Reshaping a minibinder against PhnB

The target was PhnB, a putative bacterial protein of the glyoxalase superfamily.

Target sequence: MTRTVFALARYEDPAKAIEFLAAAFGFTAHEVSKDDSGAVVHAELLVGDDMIMIGKGQPGGPGIYVAVDDPDAHHDHAKAAGATITMELVDQSYGSREYGCADIEGNTWFFGTYRP

The starting binder, 93 residues long: GKELTVTFKKLDDDGQYVAKAKYGDDYIINMLIRRNEDGDGNSYRFSVSAYDYNTSKVKWYVFDKPISSSASDDEIEEVAEEVIDEVIEDLEN

Co-folded model of the target and the binder:
Amino acid sequence: MTRTVFALARYEDPAKAIEFLAAAFGFTAHEVSKDDSGAVVHAELLVGDDMIMIGKGQPGGPGIYVAVDDPDAHHDHAKAAGATITMELVDQSYGSREYGCADIEGNTWFFGTYRP
Amino acid sequence: GKELTVTFKKLDDDGQYVAKAKYGDDYIINMLIRRNEDGDGNSYRFSVSAYDYNTSKVKWYVFDKPISSSASDDEIEEVAEEVIDEVIEDLEN
């Protein structure tokens, strides 16, 4: 019910990143906060039953793993939307079919079937 | 009936567009539209995600539509609305 840990991804242009993450990865904006100039500085995106936070800042944090039901379809959709594939679809020895990619600002993501 | 709200926006000067649709309280549909550069440039790829608020699951669609490289923004929007209708029909069946 109550979550304690939340991933935070930073972007130089959070507004554009939110649009990309929604269309490419299937995330859905829940809350979006702007500063006095109208620039997006924070957002909360729904990811299945979970949530990630988006902040303004330099990209390049740790990679984020997201469990998905159909990594092959997710891969094709993300690639079509402009993600750069950095790890091709593979069946990992620990029982996950997954792939890795970089988004439009170079943040690293992994999508796979494994759920710990 | 459910209400359908659609927004459409040109994302950049390179011919990328986004569309969003809220369908009742059940789905939010996000779409990224990009011209295909691998062929003759006369098709666009519509990359669609539909988030289901009731199940927290996402359904995915990719459409390649024949659209002239000289198409206007309005022509792209019309096709985007058709794609949204196709997605909604699939979600309801």

The site on PhnB took in two alanine-rich helical stretches, around Ala22 and His77, along with nearby strand and loop residues such as Gly26, Thr28, Leu46 and Asp69. The binder faced it mainly with its third, fourth and fifth strands. All structures and outcomes here were computed from models of the interface, not measured. Each design was built on the best one so far, called the baseline.

Design 1. The p.Asn30Trp form of the binder was predicted to grip the target less tightly. Asn30, on the third strand, had rested against target Ala22, whereas tryptophan left the complex without a reliable pose. Its large double ring may have been too much to fit against the helix.

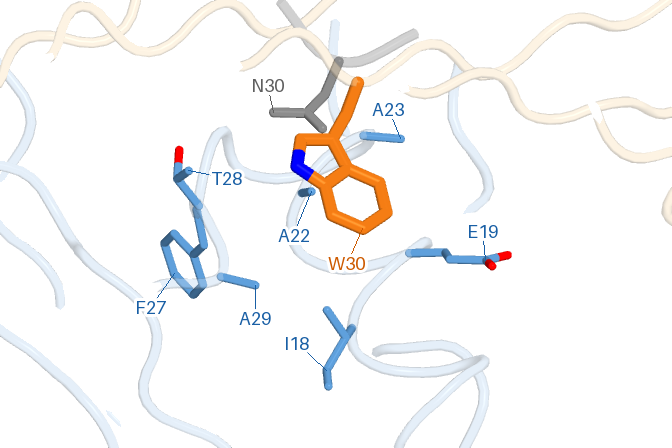
The p.Asn30Trp change near target Ala22 and Ala23, with the old side chain in gray, the new one in orange and target residues in blue, as in all the close-ups. These views use one predicted model apiece and draw its polar contacts as dashes; the text counts only contacts that most of the models share.

Design 2. Compared with the baseline, the binder carrying p.Ser49Leu lost predicted affinity. Ser49, on the fourth strand, had made a hydrogen bond to the backbone of target Ala22. With leucine, the binder could not be placed with confidence. Leucine is bulkier and has no hydroxyl, and either difference could have mattered.

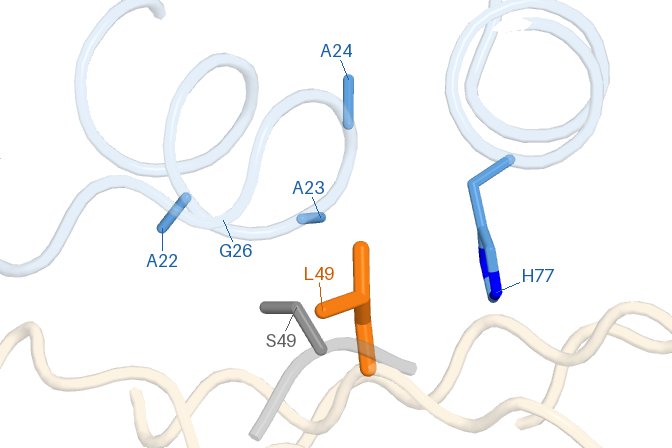
The p.Ser49Leu change beside target Ala22, Ala23 and Gly26.

Design 3. For p.Asp12Ser, predicted affinity was essentially unaltered. Asp12, in a binder loop, had only grazed target Lys16, and serine made no lasting contact. There seemed to be little to lose here, and the baseline stayed.

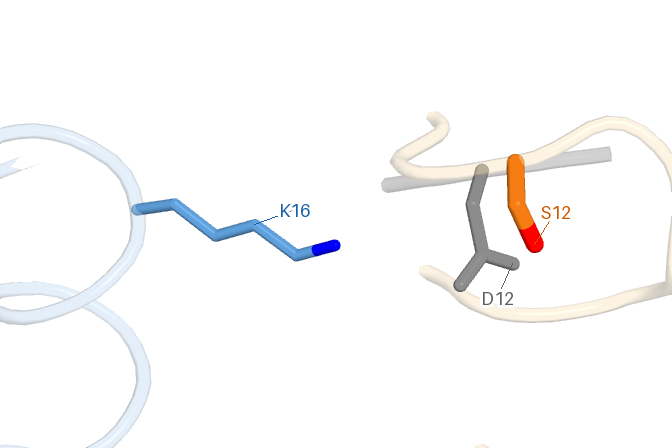
The p.Asp12Ser change near target Lys16.

Design 4. Put simply, p.Arg34Met left the modelled binder sticking about as before. Arg34, on the third strand, had hydrogen-bonded to the backbone of target Ala80 and Ala81 and leaned on Ala81. Methionine merely brushed Ala80, so those bonds appeared dispensable. The change was not kept.

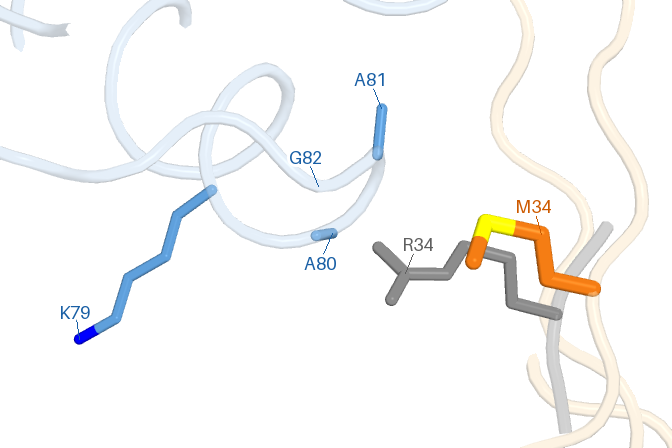
The p.Arg34Met change beside target Ala80 and Ala81.

Design 5. The p.Asn30Lys variant was a weaker predicted binder than the baseline. As with tryptophan, the contact of Asn30 with target Ala22 gave way to an uncertain pose. A long, charged side chain apparently suited this spot no better than a broad aromatic one.

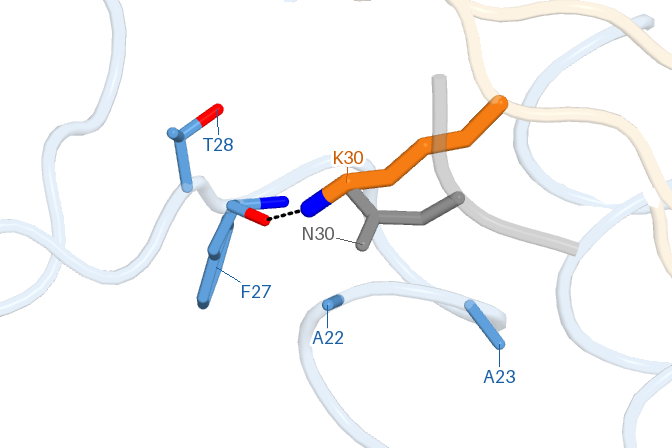
The p.Asn30Lys change near target Ala22 and Ala23.

Design 6. With p.Ser47Val, the binder was expected to hold the target more tightly. Ser47, on the fourth strand, had made only glancing contact with target Ala23, His77, Ala80 and Ala81, but valine settled against His77 and Ala81. Valine favors strands, and its methyl groups probably matched this largely nonpolar patch better than a hydroxyl. Elsewhere, binder Tyr53 reached target Leu46, while binder Ser56 lost its hydrogen bond to Asp49 and binder Trp60 its contact with Ala24. This became the baseline.

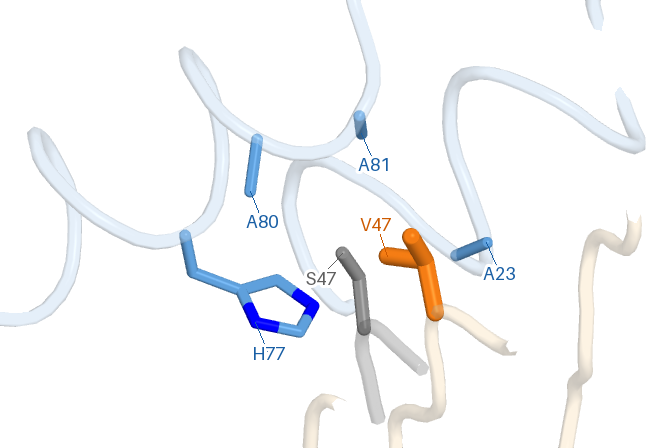
The p.Ser47Val change among target Ala23, His77, Ala80 and Ala81.

Design 7. Against the new baseline, p.Asn30Ile brought a drop in computed affinity. Isoleucine kept the contact with target Ala22 and added Ala23, and binder Leu32 and Ser49 gained contacts on the same helix. However, binder Tyr51, Tyr53 and Ser56 lost their packing on target Gly48, Leu46 and Asp49, respectively. All three replacements for Asn30 were larger than it, which suggested that extra bulk here disturbed the wider fit.

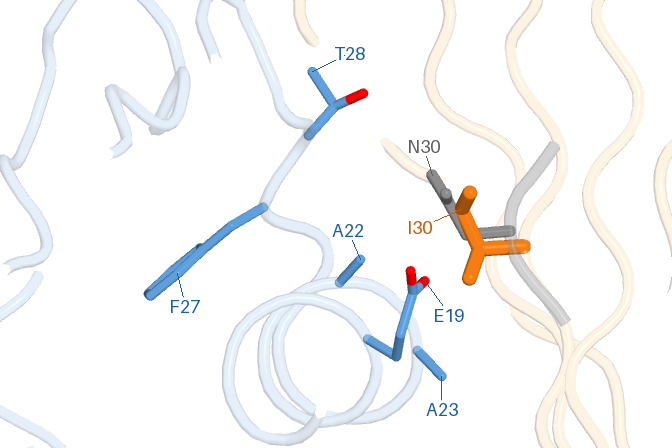
The p.Asn30Ile change beside target Ala22 and Ala23.

Design 8. For p.Leu32Ile, p.Tyr51Ala and p.Ser56Thr together, predicted affinity was severely compromised, and no dependable pose emerged. On the binder's fourth strand, Tyr51 had lain against target Thr28, Leu46 and Gly48 and hydrogen-bonded to the Gly48 backbone. Ser56, on the fifth, had packed against Gly48 and Asp49, while Leu32, on the third, made only light contacts. Removing the tyrosine ring was a plausible cause, but the three changes could not be separated.

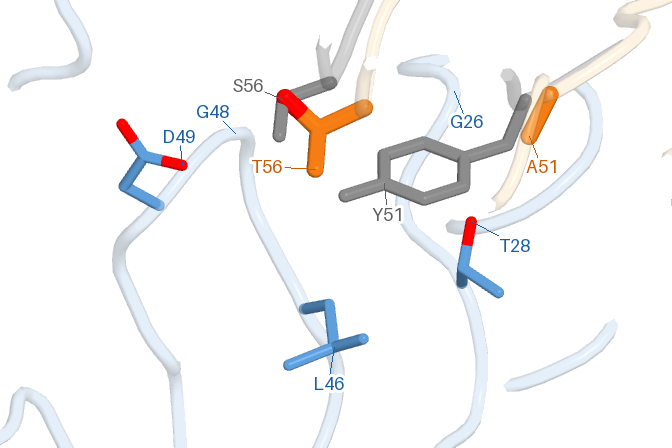
The p.Tyr51Ala and p.Ser56Thr changes near target Thr28, Leu46, Gly48 and Asp49.

Design 9. Taken together, p.Asp14Val, p.Lys20Ile and p.Ile28Thr left predicted binding much as it was. Binder position 14, in a loop, had no stable contact either way. Isoleucine at 20, on the second strand, gave up a salt bridge to target Glu19, and threonine at 28, on the third, still packed against the target's own Thr28. Binder Leu11 and Asp12 also let go of target Lys16, while Trp60 regained Ala24. These shifts may have been minor or may have cancelled out. None of the changes was kept.

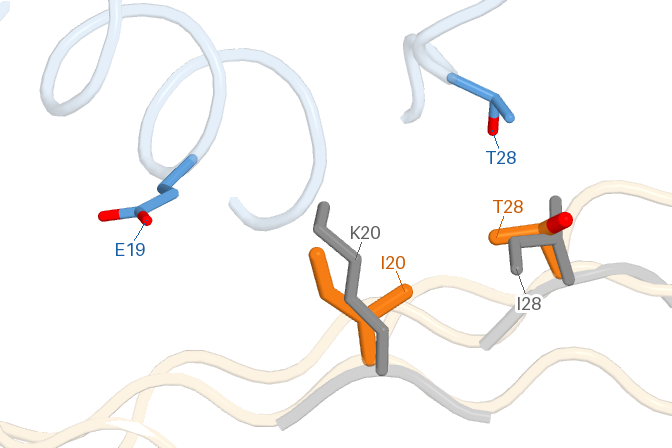
The p.Ile28Thr and p.Lys20Ile changes near target Thr28 and Glu19.

Design 10. The p.Asp12Asn variant bound more weakly than the baseline in the model. In this baseline, binder Asp12 formed a salt bridge with target Lys16. Neutral asparagine made no steady contact, and neighboring Leu11 slipped off Lys16 too. Lost charge pairing might have contributed, but serine had been tolerated earlier and the same bridge vanished in design 9 at no net cost, so the contacts did not fully explain the result.

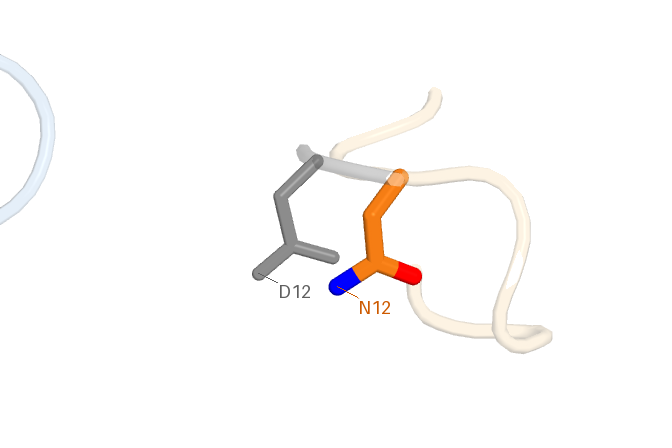
The p.Asp12Asn change, with the old binder laid onto the new pose and no target residue near enough to draw.

Design 11. The form carrying p.Ile28Thr, p.Val58Thr and p.Trp60Phe was predicted to grip far more tightly. On the fifth strand, Phe60 kept tryptophan's contacts with target Phe25, Gly26, His74 and His77, and Thr58 stayed against Gly26 while adding a hydrogen bond to its backbone. Binder Thr28 now only skimmed target Thr28. Binder Leu32 gained packing on target Phe20 and Ala23, and binder Ser49 on Ala23. Smaller side chains may have let the sheet sit closer, though no single change could be credited. All three entered the baseline.

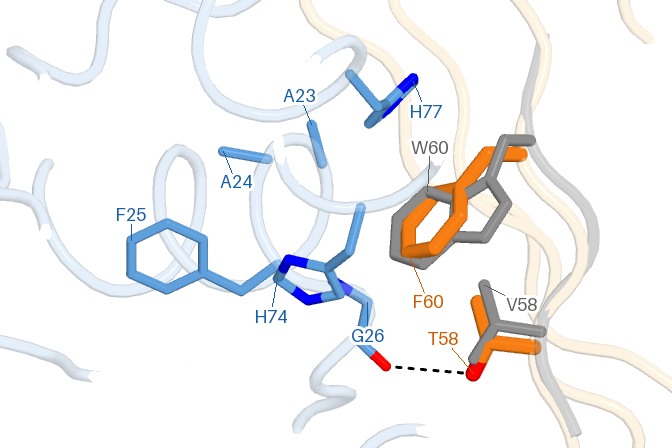
The p.Trp60Phe and p.Val58Thr changes near target Phe25, Gly26, His74 and His77.

Design 12. Relative to that baseline, p.Leu32Ile produced no real change in computed affinity. Isoleucine covered target Phe20 and Ala23 just as leucine had, although binder Leu11 lost touch with target Lys16. Either isomer seemed to serve, which made this change a less likely culprit in design 8. Leucine stayed.

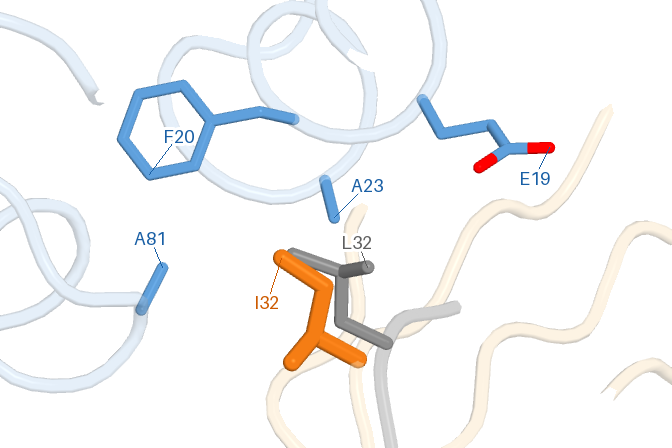
The p.Leu32Ile change beside target Phe20 and Ala23.

Design 13. For p.Phe60Asn, predicted affinity fell sharply. Phenylalanine had spanned target Phe25, Gly26, His74 and His77, but asparagine reached only His77. Binder Ser49 also lost its hydrogen bond to target Ala22. A small polar amide evidently could not replace a flat ring among these aromatic neighbors.

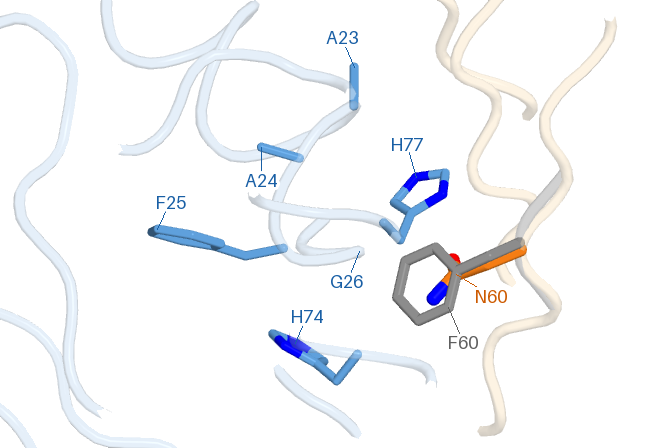
The p.Phe60Asn change among target Phe25, Gly26, His74 and His77.

Design 14. Combining p.Thr28Arg, p.Arg34Lys and p.Phe60Leu made the modelled binder stick much less tightly. Binder Arg28 packed against target Thr28, while Lys34 lost arginine's hydrogen bond to the Ala81 backbone. Leu60 held the two target histidines but missed Phe25 and Gly26. That echoed design 13 and hinted that a nonpolar side chain alone was not enough at 60, although the other changes may have shared the blame.

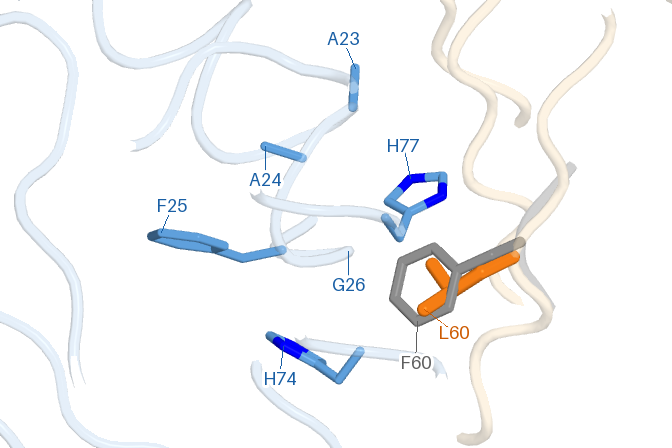
The p.Phe60Leu change among target Phe25, Gly26, His74 and His77.

Design 15. The p.Lys57Tyr variant was computed to be a weaker binder than the baseline. Lys57, on the fifth strand, had formed a salt bridge with target Asp69, which uncharged tyrosine scarcely reached. Binder Tyr51 also came away from target Thr28 and Leu46, and binder Leu32 from Ala23. New contacts from binder Lys20 to Glu19 and Val62 to Ala80 did not compensate. The charge pair may have helped hold the sheet in position.

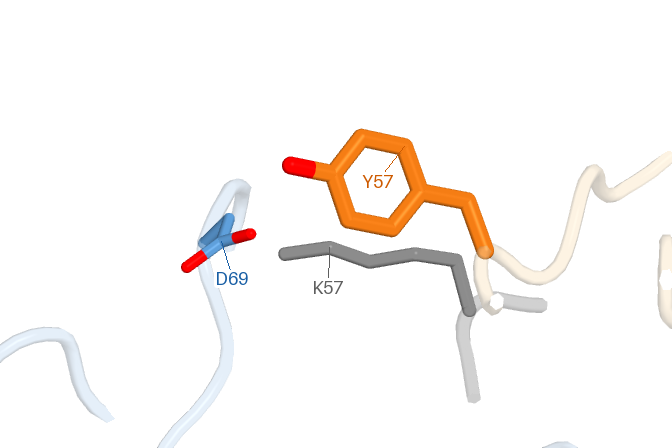
The p.Lys57Tyr change beside target Asp69.

Design 16. The p.Val62Ile form was expected to grip about as tightly as the baseline. Val62, on the fifth strand, had lightly touched target His77 and Ala80. The longer isoleucine rested properly against His77, while binder Leu11 lost target Lys16. The extra carbon brought no net benefit and was not kept.

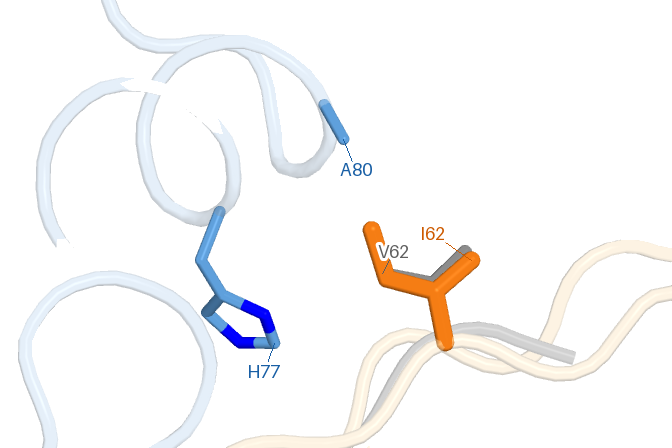
The p.Val62Ile change near target His77 and Ala80.

Design 17. Compared with the baseline, the binder carrying p.Leu11Ala, p.Val18Leu and p.Leu32Val showed a large loss of predicted affinity. Ala11, in a loop, no longer reached target Lys16, and Leu18, on the second strand, lay against Glu19 as valine had. Val32 kept target Ala23 but lost Phe20. Since the Lys16 contact had disappeared harmlessly before, the shorter side chain at 32 was a reasonable suspect, though it was not tested alone.

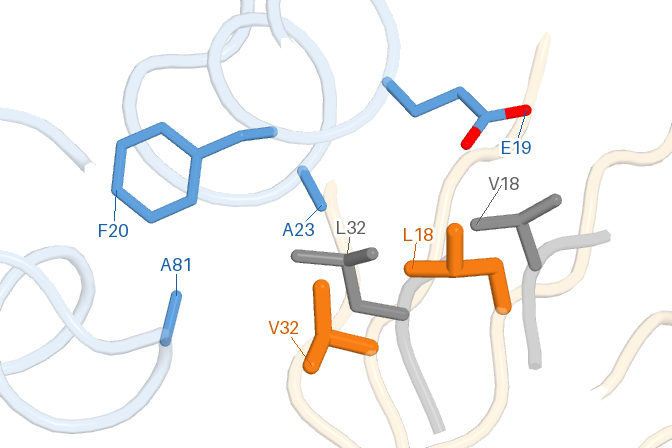
The p.Leu32Val and p.Val18Leu changes near target Glu19, Phe20 and Ala23.

Design 18. For p.Thr58Val, predicted affinity improved. The restored valine still packed against target Gly26, but without threonine's hydrogen bond to the backbone. That bond may not have repaid the cost of taking a hydroxyl out of water. The result also suggested that the gain in design 11 had come from its other two changes. Valine was kept.

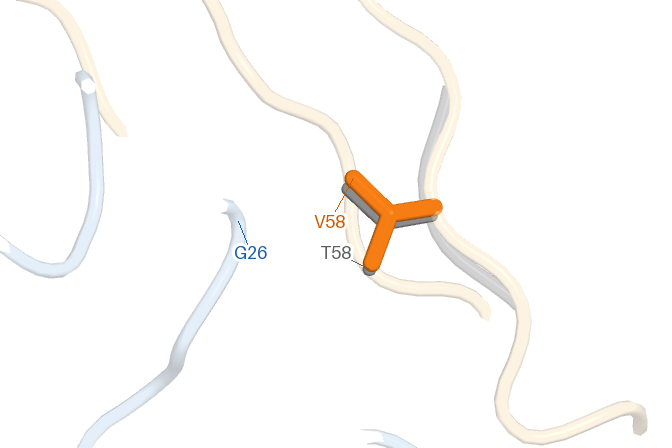
The p.Thr58Val change beside target Gly26.

Design 18 was the best overall, with a confidently modelled interface and far stronger predicted binding than the starting binder. It differed from the start by p.Ile28Thr, p.Ser47Val and p.Trp60Phe.

Final sequence: GKELTVTFKKLDDDGQYVAKAKYGDDYTINMLIRRNEDGDGNSYRFVVSAYDYNTSKVKFYVFDKPISSSASDDEIEEVAEEVIDEVIEDLEN

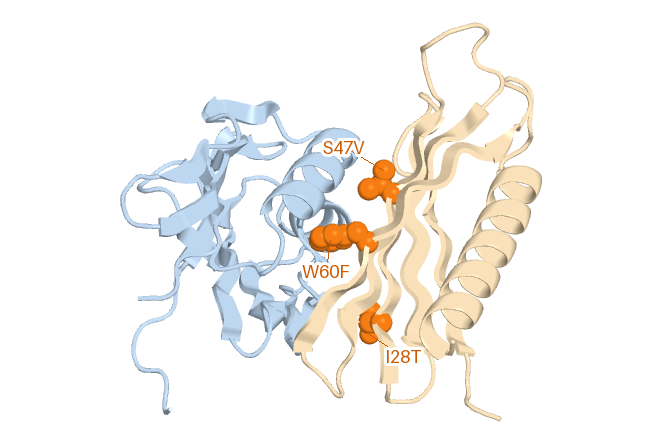
The whole final complex, with the target in pale blue, the binder in pale orange and the side chains that differ from the start as orange spheres.

For this target, the predictions favored a close-fitting sheet with modestly sized nonpolar side chains. They preferred valine at binder position 47, against target His77 and Ala81, and at 58, against Gly26. At 60, they favored an aromatic ring spanning target Phe25, Gly26, His74 and His77, with phenylalanine in the best design. At 32, leucine or isoleucine covered target Phe20 and Ala23.

Around that core, the models favored keeping binder Asn30 and Ser49 small and polar beside target Ala22, and Lys57 paired with target Asp69. Binder Tyr51, lying across target Thr28, Leu46 and Gly48, also looked worth preserving, though it was only changed in combination. Binder positions 34 and 62 each tolerated a nonpolar replacement. The predictions argued against added bulk at 30 or 49, losing the ring at 60 or the charge at 57, asparagine at 12, and probably a shorter side chain at 32.